# Substitutions in an antibody Fv against a family 25 glycosyl hydrolase

The starting design is an antibody Fv modelled against helix, strand and loop residues of a family 25 glycosyl hydrolase from Selenomonadaceae. All structures and binding effects here are computed, not measured.

Target sequence: MKGIDVSYANGRVNWDAVAAAGYKFAICRCTYGRHGIDETFIENVNGAHAAGLQVGAYHYSYALNVSQAIEEAEHCRKVIEDAGVLLELPVWFDMEDADGYKVKNGFAFDPNEITAMCRAFLDNIQLNCGVYASFSWLTTYIDWQSLGCAVWNAEWGPGDDIKGMMWQYTDNQHIPGAGYFDANYIYES

Starting design: VH: QVQLVQSGAEVKKPGASVKVSCKASGYTFTDYYAHWVRQAPGQGLEWMGRILAVNGLTKYAPRLQDRVTMTRDTSTSTVYMELSSLRSEDTAVYYCARGTGLSPLDYWGQGTTVTVSS VL: DVVMTQSPLSLPVTLGQPASISCKSSQSLEDPVGDNWVHWFQQRPGQSPRRLIYKVSNRSSGVPDRFSGSGSGTDFTLKISRVEAEDVGVYYCMQNLEVPDTFGQGTRLEIK

Predicted structure:
Amino acid sequence: MKGIDVSYANGRVNWDAVAAAGYKFAICRCTYGRHGIDETFIENVNGAHAAGLQVGAYHYSYALNVSQAIEEAEHCRKVIEDAGVLLELPVWFDMEDADGYKVKNGFAFDPNEITAMCRAFLDNIQLNCGVYASFSWLTTYIDWQSLGCAVWNAEWGPGDDIKGMMWQYTDNQHIPGAGYFDANYIYES
Amino acid sequence: QVQLVQSGAEVKKPGASVKVSCKASGYTFTDYYAHWVRQAPGQGLEWMGRILAVNGLTKYAPRLQDRVTMTRDTSTSTVYMELSSLRSEDTAVYYCARGTGLSPLDYWGQGTTVTVSS
Amino acid sequence: DVVMTQSPLSLPVTLGQPASISCKSSQSLEDPVGDNWVHWFQQRPGQSPRRLIYKVSNRSSGVPDRFSGSGSGTDFTLKISRVEAEDVGVYYCMQNLEVPDTFGQGTRLEIK
């Protein structure tokens, strides 16, 4: 089944148009770093649910070590609990460095440390969970097979070389009446 | 100003190997695949394989996989294609091209002529 | 391997007239989410190939709007609304849904 992922960056989402185009789920950013809260999280969860979509959440990591990844898990869990929302799909640990924060702070990009940070979040979130990362990170830094978790692979193009639970296949999906979104596929059995 | 500059023409005997280089500039090398495509004289295009620059992961055309090796050097932004056990049928122009999954083969090198003759 | 069959193989066209090139695949090139993975390339005489169109209908940067692509499933078309002298060359369709990537045999466009 197809779905989108959203954050503050998407602004106000036309959820009826998303549902009308055949999308069945949304993964909504809830938190980022150790203290950040996505101010659109509750609005997006409620809007997606009202349109009949299944909902999950994601956390954008700014962690530089295992201790910080634990703090991020505790923060993310508390925000979800305080929001009082129902999530049918996992909470995803988004491990990337798209804005260069880890580079700017002298992060060494050690595969063992990155994998340990992922494990720490997964072990401490206390909710159904998995890891989101790009194909390059999943094949360079993250020992995703040892983590034994749900995997959300970002590999934009015609195929998914990981075939975990979920595949992000584009970052520029046009949905008529709603705009452009990251688009995803969940494998059904 | 994306550029892919390939090594010069090669003449080889059957049974030898050839290694062609492709030096990239004007873009973040590790963000892209590099592909190799060849064209025999008067013929169409044949995809040989690709390599992901960041980690060296490869996919090869099945009929070439026993003879082709693709590598890269991130310090020089250069990809290489080596074809072994050369036959006269391997006479072709060999192109490198870059791409992503969403936007494949968007810029091409100038081509390298490889002639295999006894 | 997915076979890509182009027609016609030779296409003489009068300057300023439209041209159309067909590409048919041996299996559907539609992925599970509805995207079709067909691309079009131009090779001018003595030059490297140049990508014109990717994912059926998206023009590459610097490609004139007289080039357009359409199609789905197994049937795809490249159109040139008004042929110019610089359009002489060989045109290839390509798929990258299934490994190995495969090209059509080429369509040679000439000015009458």

Numbering runs sequentially along each chain. Heavy-chain Leu52 and Leu57 rest against target Phe135, and heavy-chain Leu102 against target Trp156. Heavy-chain Asn55 hydrogen-bonds to target Thr139, and heavy-chain Lys59 forms a salt bridge with target Asp161. Light-chain Pro32 and Val33 meet the surface around target Tyr185, while light-chain Trp37 covers target Gly157 and Pro158.

Each mutant is built on and compared with the template, the best design so far.

## 1. Heavy-chain Asn55 to Trp

Problem: Heavy-chain Asn55, in CDR-H2, hydrogen-bonds to target Thr139. Would Trp here make the Fv bind any differently?

Solution: Yes, far more weakly, by prediction. No reliable pose emerges; the bulky indole may not fit where the small amide does.

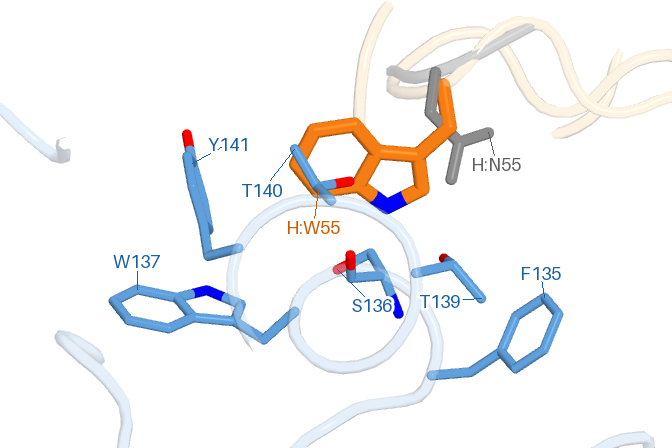
Heavy-chain Asn55 (gray) to Trp (orange), overlaid on the template's pose, with target residues including Thr139 and Thr140 in blue. Dashes in these pictures mark polar contacts in a single prediction; the text goes by what most predictions agree on, which may be fewer bonds.

## 2. Heavy-chain Leu102 to Tyr

Problem: Heavy-chain Leu102, in CDR-H3, lies against target Trp156. If the Fv carried Tyr here, would binding get stronger?

Solution: No, it is predicted to weaken sharply. The Fv cannot be placed with confidence, perhaps because the larger, rigid ring crowds target Trp156.

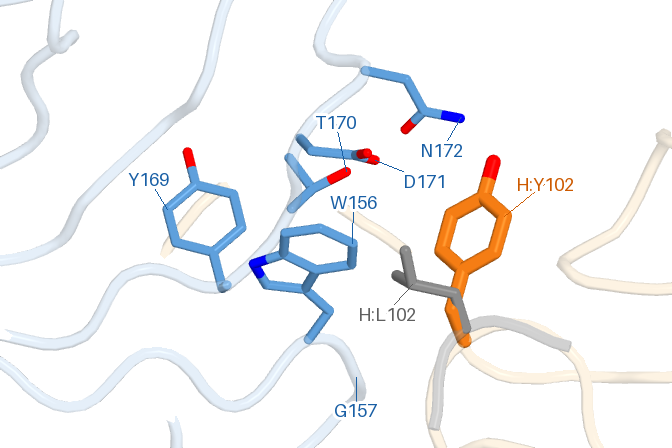
Heavy-chain Leu102 to Tyr, overlaid on the template's pose, near target Trp156 and Tyr169.

## 3. Heavy-chain Asn55 to Val and Leu102 to Glu

Problem: Heavy-chain Asn55 and Leu102 contact target Thr139 and Trp156, respectively. After they become Val and Glu, does binding go down?

Solution: Yes, predicted binding drops steeply, and the pose is uncertain. Val's side chain cannot hydrogen-bond and Glu puts charge at a hydrophobic contact, so either could be responsible.

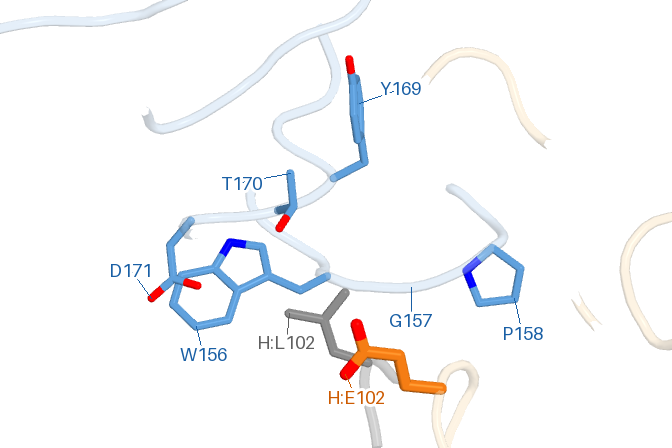
Heavy-chain Leu102 to Glu, with target Trp156 and Asp171.

## 4. Heavy-chain Asn55 to Thr, light-chain Trp37 to Tyr

Problem: Heavy-chain Asn55 bonds to target Thr139, and light-chain framework Trp37 covers target Gly157 and Pro158. Can Thr and Tyr in their places be regarded as beneficial?

Solution: No, the pair is computed to be highly detrimental, leaving no dependable pose. Thr may lack reach, or Tyr may cover too little of the loop.

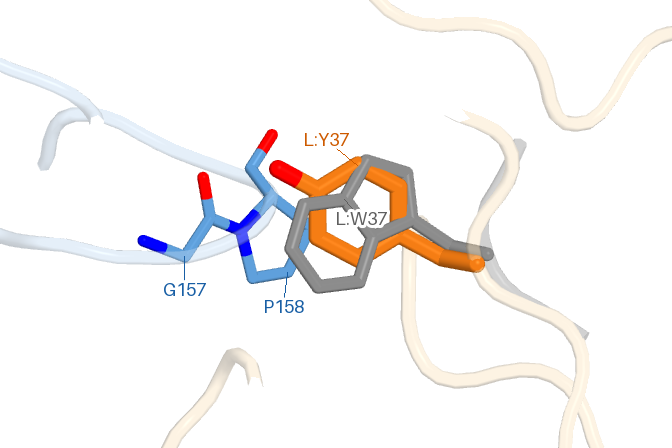
Light-chain Trp37 to Tyr, overlaid on the template's pose, beside target Gly157 and Pro158.

## 5. Heavy-chain Gly101 to Glu and Leu102 to Ile

Problem: In CDR-H3, heavy-chain Gly101 grazes target Trp156, Gly157 and Pro158, and heavy-chain Leu102 leans on that tryptophan. Would Glu and Ile, respectively, change binding?

Solution: Yes, modelled binding is much weaker, with no settled placement. Adding a charged side chain or moving the branch point could disturb the loop's fit.

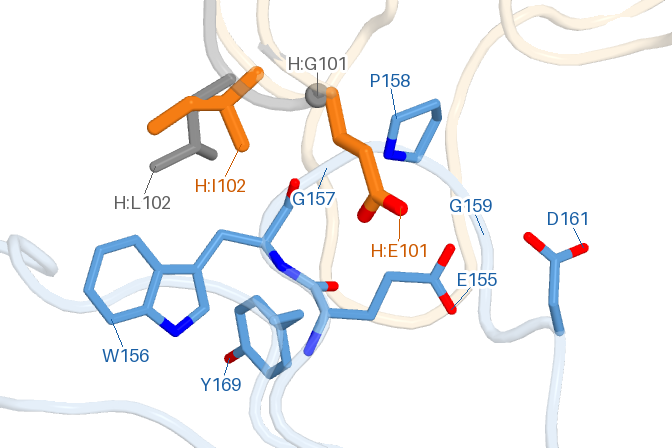
Heavy-chain Gly101 to Glu and Leu102 to Ile, overlaid on the template's pose, near target Glu155 and Trp156.

## 6. Heavy-chain Asn55 to Val

Problem: If Val alone replaced heavy-chain Asn55, the partner of target Thr139, would binding strengthen?

Solution: No, it is expected to weaken greatly, and no trustworthy pose appears. Val is close to Asn in size, which suggests that the amide itself matters.

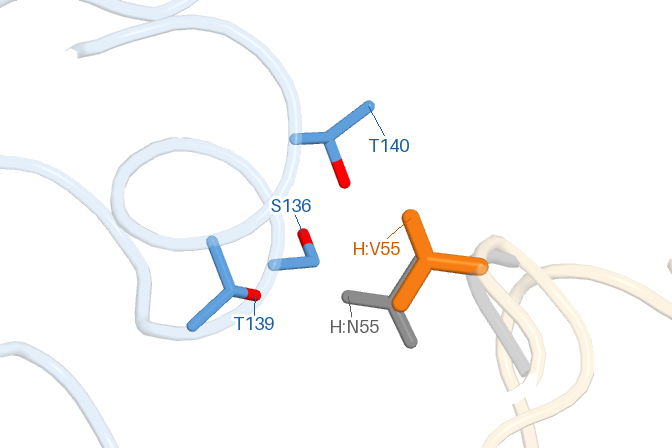
Heavy-chain Asn55 to Val, overlaid on the template's pose, near target Ser136, Thr139 and Thr140.

## 7. Heavy-chain Leu57 to Phe, light-chain Pro32 to Ala

Problem: Heavy-chain Leu57 (CDR-H2) touches target Phe135 and Thr139, and light-chain Pro32 (CDR-L1) touches target Tyr185. After they become Phe and Ala, does binding fall?

Solution: No, predicted binding rises greatly. Phe meets target Phe135 and Asp161, while Ala stays against target Tyr185. Aromatic packing, a less constrained CDR-L1, or both may help. Both substitutions enter the template.

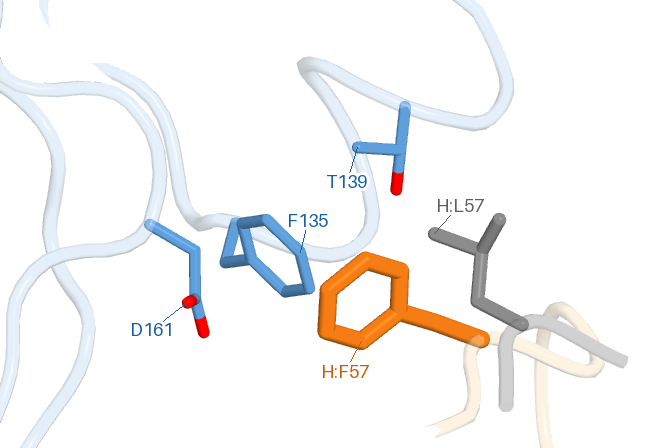
Heavy-chain Leu57 to Phe, with target Phe135, Thr139 and Asp161.

## 8. Light-chain Ala32 to Lys

Problem: Light-chain Ala32 sits against target Tyr185. Can Lys here be considered beneficial?

Solution: Yes, it is predicted to help. Lys keeps that contact, and its long side chain may cover the aromatic ring better. It joins the template.

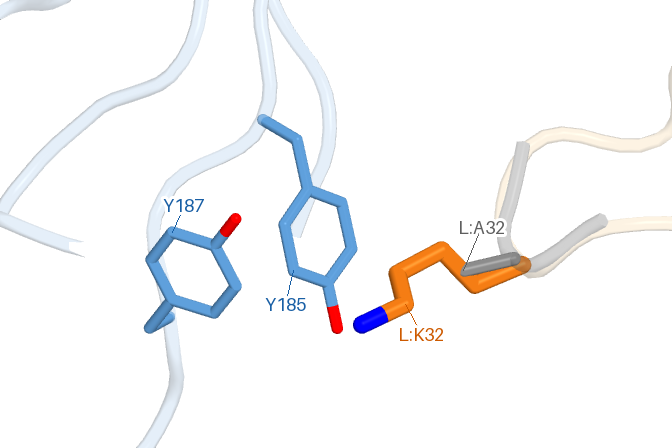
Light-chain Ala32 to Lys, with target Tyr185 and Tyr187.

## 9. Heavy-chain Leu105 to Met, light-chain Lys32 to Pro

Problem: Heavy-chain Leu105 (CDR-H3) makes no consistent target contact, and light-chain Lys32 rests on target Tyr185. Would Met and Pro, respectively, make a difference?

Solution: Yes, computed binding is far weaker. Pro still meets target Tyr185 and Met gains no lasting partner, so the contacts do not explain the loss.

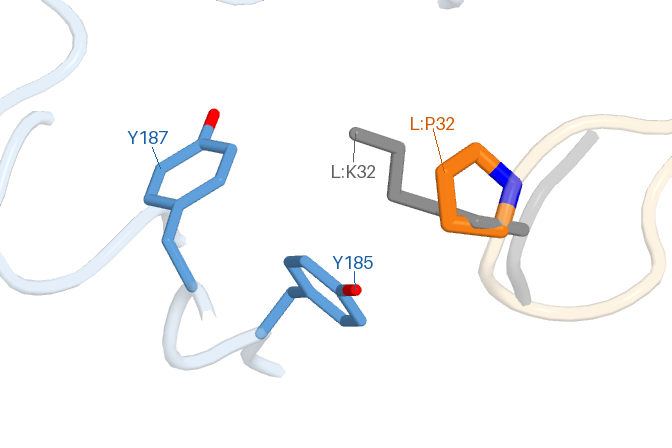
Light-chain Lys32 to Pro, with target Tyr185 and Tyr187.

## 10. Heavy-chain Phe57 to Arg

Problem: Heavy-chain Phe57 contacts target Phe135 and Asp161. With Arg here, would binding get stronger?

Solution: No, it is predicted to weaken instead. Arg lies against target Phe135 and Thr139 without forming a salt bridge to target Asp161. An aromatic ring probably suits this spot better than a flexible, charged chain.

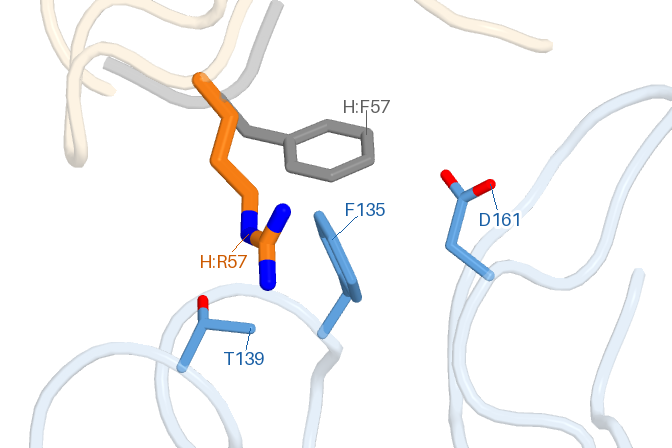
Heavy-chain Phe57 to Arg, with target Phe135, Thr139 and Asp161.

## 11. Heavy-chain Gly101 to Ala, light-chain Lys32 to Arg

Problem: Heavy-chain Gly101 skims target Trp156 through Pro158, and light-chain Lys32 meets target Tyr185. After they become Ala and Arg, does binding go down?

Solution: Yes, modelled binding falls steeply, and the placement is unreliable. CDR-H3 may need glycine's flexibility, or Arg may fit poorly; this mutant cannot separate the two.

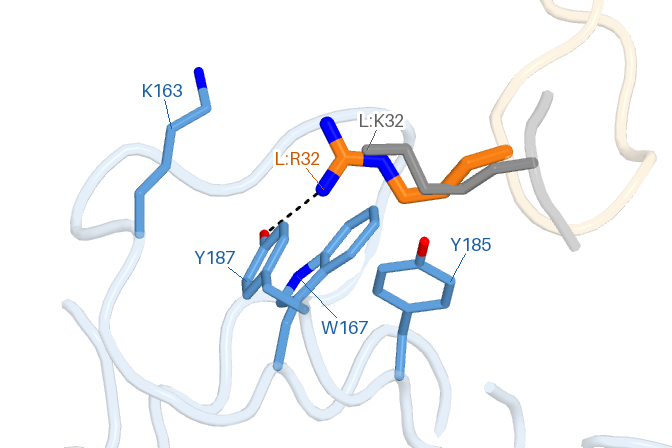
Light-chain Lys32 to Arg, with target Trp167, Tyr185 and Tyr187.

## 12. Heavy-chain Lys59 to Gly, light-chain Asn96 to Ser

Problem: Heavy-chain Lys59 (CDR-H2) forms a salt bridge with target Asp161, and light-chain Asn96 (CDR-L3) brushes target Pro158. Do Gly and Ser in their places benefit engagement?

Solution: No, they are predicted to be very detrimental. Ser still brushes the proline, but Gly loses hold of the target. The missing salt bridge is the likelier cause, though neither substitution is tested alone.

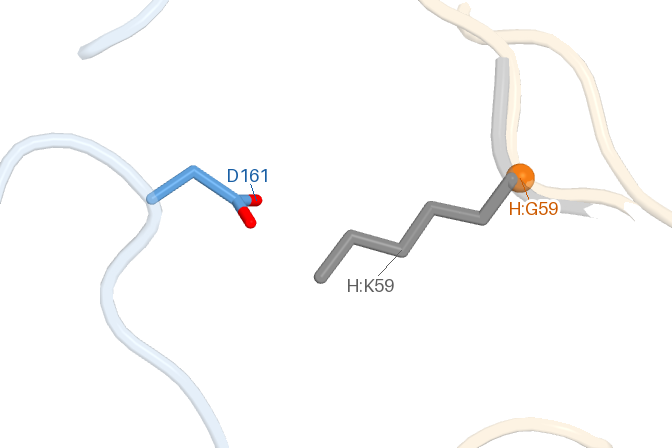
Heavy-chain Lys59 to Gly, with target Asp161.

## 13. Light-chain Asp31 to Asn

Problem: Light-chain Asp31, in CDR-L1, has no stable partner on the target. Would Asn leave the Fv binding any differently?

Solution: Yes, more strongly, by prediction. Asn hydrogen-bonds to the backbone of target Pro158, and the light-chain Val33 backbone gains a hydrogen bond to target Lys2, although heavy-chain Phe57 leaves target Asp161. Unlike charged Asp, Asn can donate a hydrogen bond to a carbonyl, which plausibly explains the gain. It joins the template.

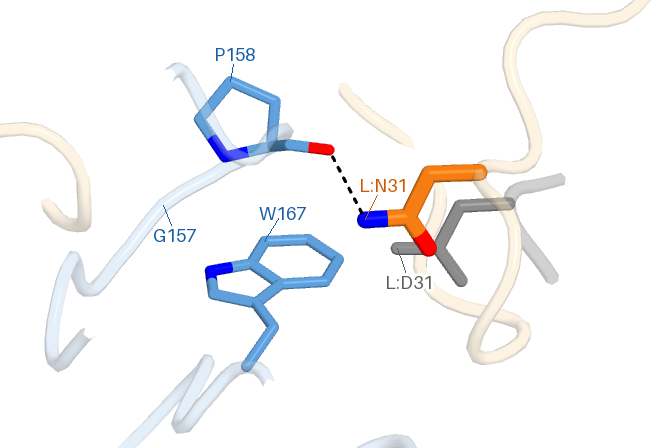
Light-chain Asp31 to Asn, with target Gly157, Pro158 and Trp167.

## 14. Heavy-chain Phe57 to Val, light-chain Leu97 to Trp

Problem: Heavy-chain Phe57 rests on target Phe135, and light-chain Leu97 (CDR-L3) just reaches target Pro158. With Val and Trp, respectively, would binding strengthen?

Solution: No, it is expected to weaken greatly. Trp settles against target Pro158 and heavy-chain Asn55 gains a hydrogen bond to target Thr140. However, the new Val only grazes target Phe135 and Thr139, and light-chain Val33 loses its bond to target Lys2. These losses may outweigh the gains.

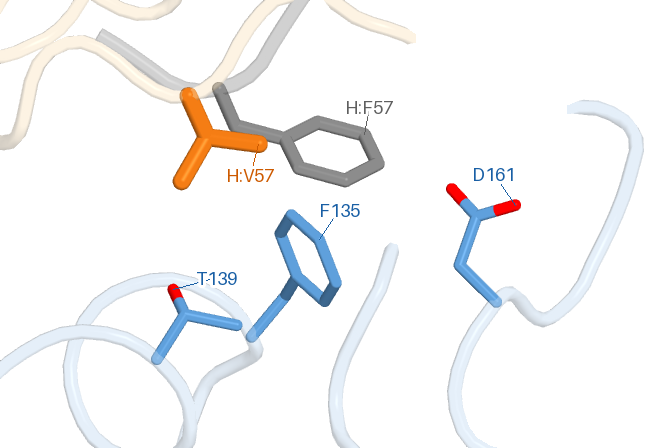
Heavy-chain Phe57 to Val, with target Phe135 and Thr139.

## 15. Heavy-chain Gly101 to Glu

Problem: Heavy-chain Gly101 lightly touches target Trp156 through Pro158. After it alone becomes Glu, does binding go down?

Solution: Yes, predicted binding declines. Glu presses against target Glu155 and lies near target Asp161, while heavy-chain Leu102 loses target Trp156. Heavy-chain Asn55 gains hydrogen bonds to target Thr140 and the target Thr139 backbone, and light-chain Leu97 closes on target Pro158. Charge repulsion and lost packing probably cost more than these contacts return.

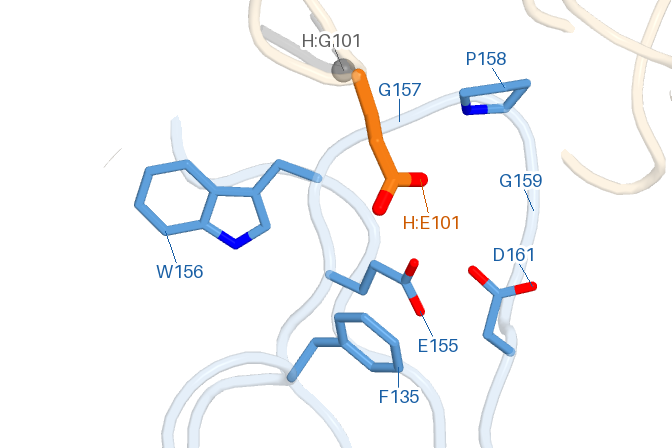
Heavy-chain Gly101 to Glu, with target Glu155, Trp156 and Asp161.

## What this target wants

The best design carries heavy-chain Leu57 to Phe, light-chain Asp31 to Asn and light-chain Pro32 to Lys. It is predicted to bind far better than the start, with a confidently modelled interface.

Final design: VH: QVQLVQSGAEVKKPGASVKVSCKASGYTFTDYYAHWVRQAPGQGLEWMGRILAVNGFTKYAPRLQDRVTMTRDTSTSTVYMELSSLRSEDTAVYYCARGTGLSPLDYWGQGTTVTVSS VL: DVVMTQSPLSLPVTLGQPASISCKSSQSLENKVGDNWVHWFQQRPGQSPRRLIYKVSNRSSGVPDRFSGSGSGTDFTLKISRVEAEDVGVYYCMQNLEVPDTFGQGTRLEIK

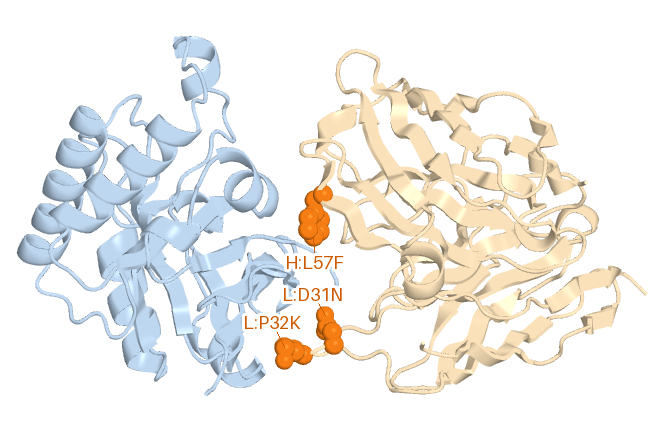
The final complex, with the target pale blue, the Fv pale orange and side chains that differ from the start as orange spheres.

On the heavy chain, the predictions favor Leu52 and an aromatic Phe57 against target Phe135, an amide at 55 for target Thr139, a positive Lys59 for target Asp161, and an aliphatic Leu102 against target Trp156, preceded by a small Gly101.

On the light chain, they favor a hydrogen-bond donor at 31 for the target Pro158 backbone and a long Lys32 against target Tyr185 and Tyr187. The favored design also retains light-chain Val33 against target Lys2, Tyr169 and Tyr185, and the broad ring of light-chain Trp37 over target Gly157 and Pro158.

The predictions disfavor negative charge near target Glu155 and Asp161, replacing heavy-chain Asn55 or Leu102, and giving up the ring at heavy-chain 57. The evidence for keeping heavy-chain Lys59 and light-chain Trp37 is less direct, since each changes only alongside another substitution.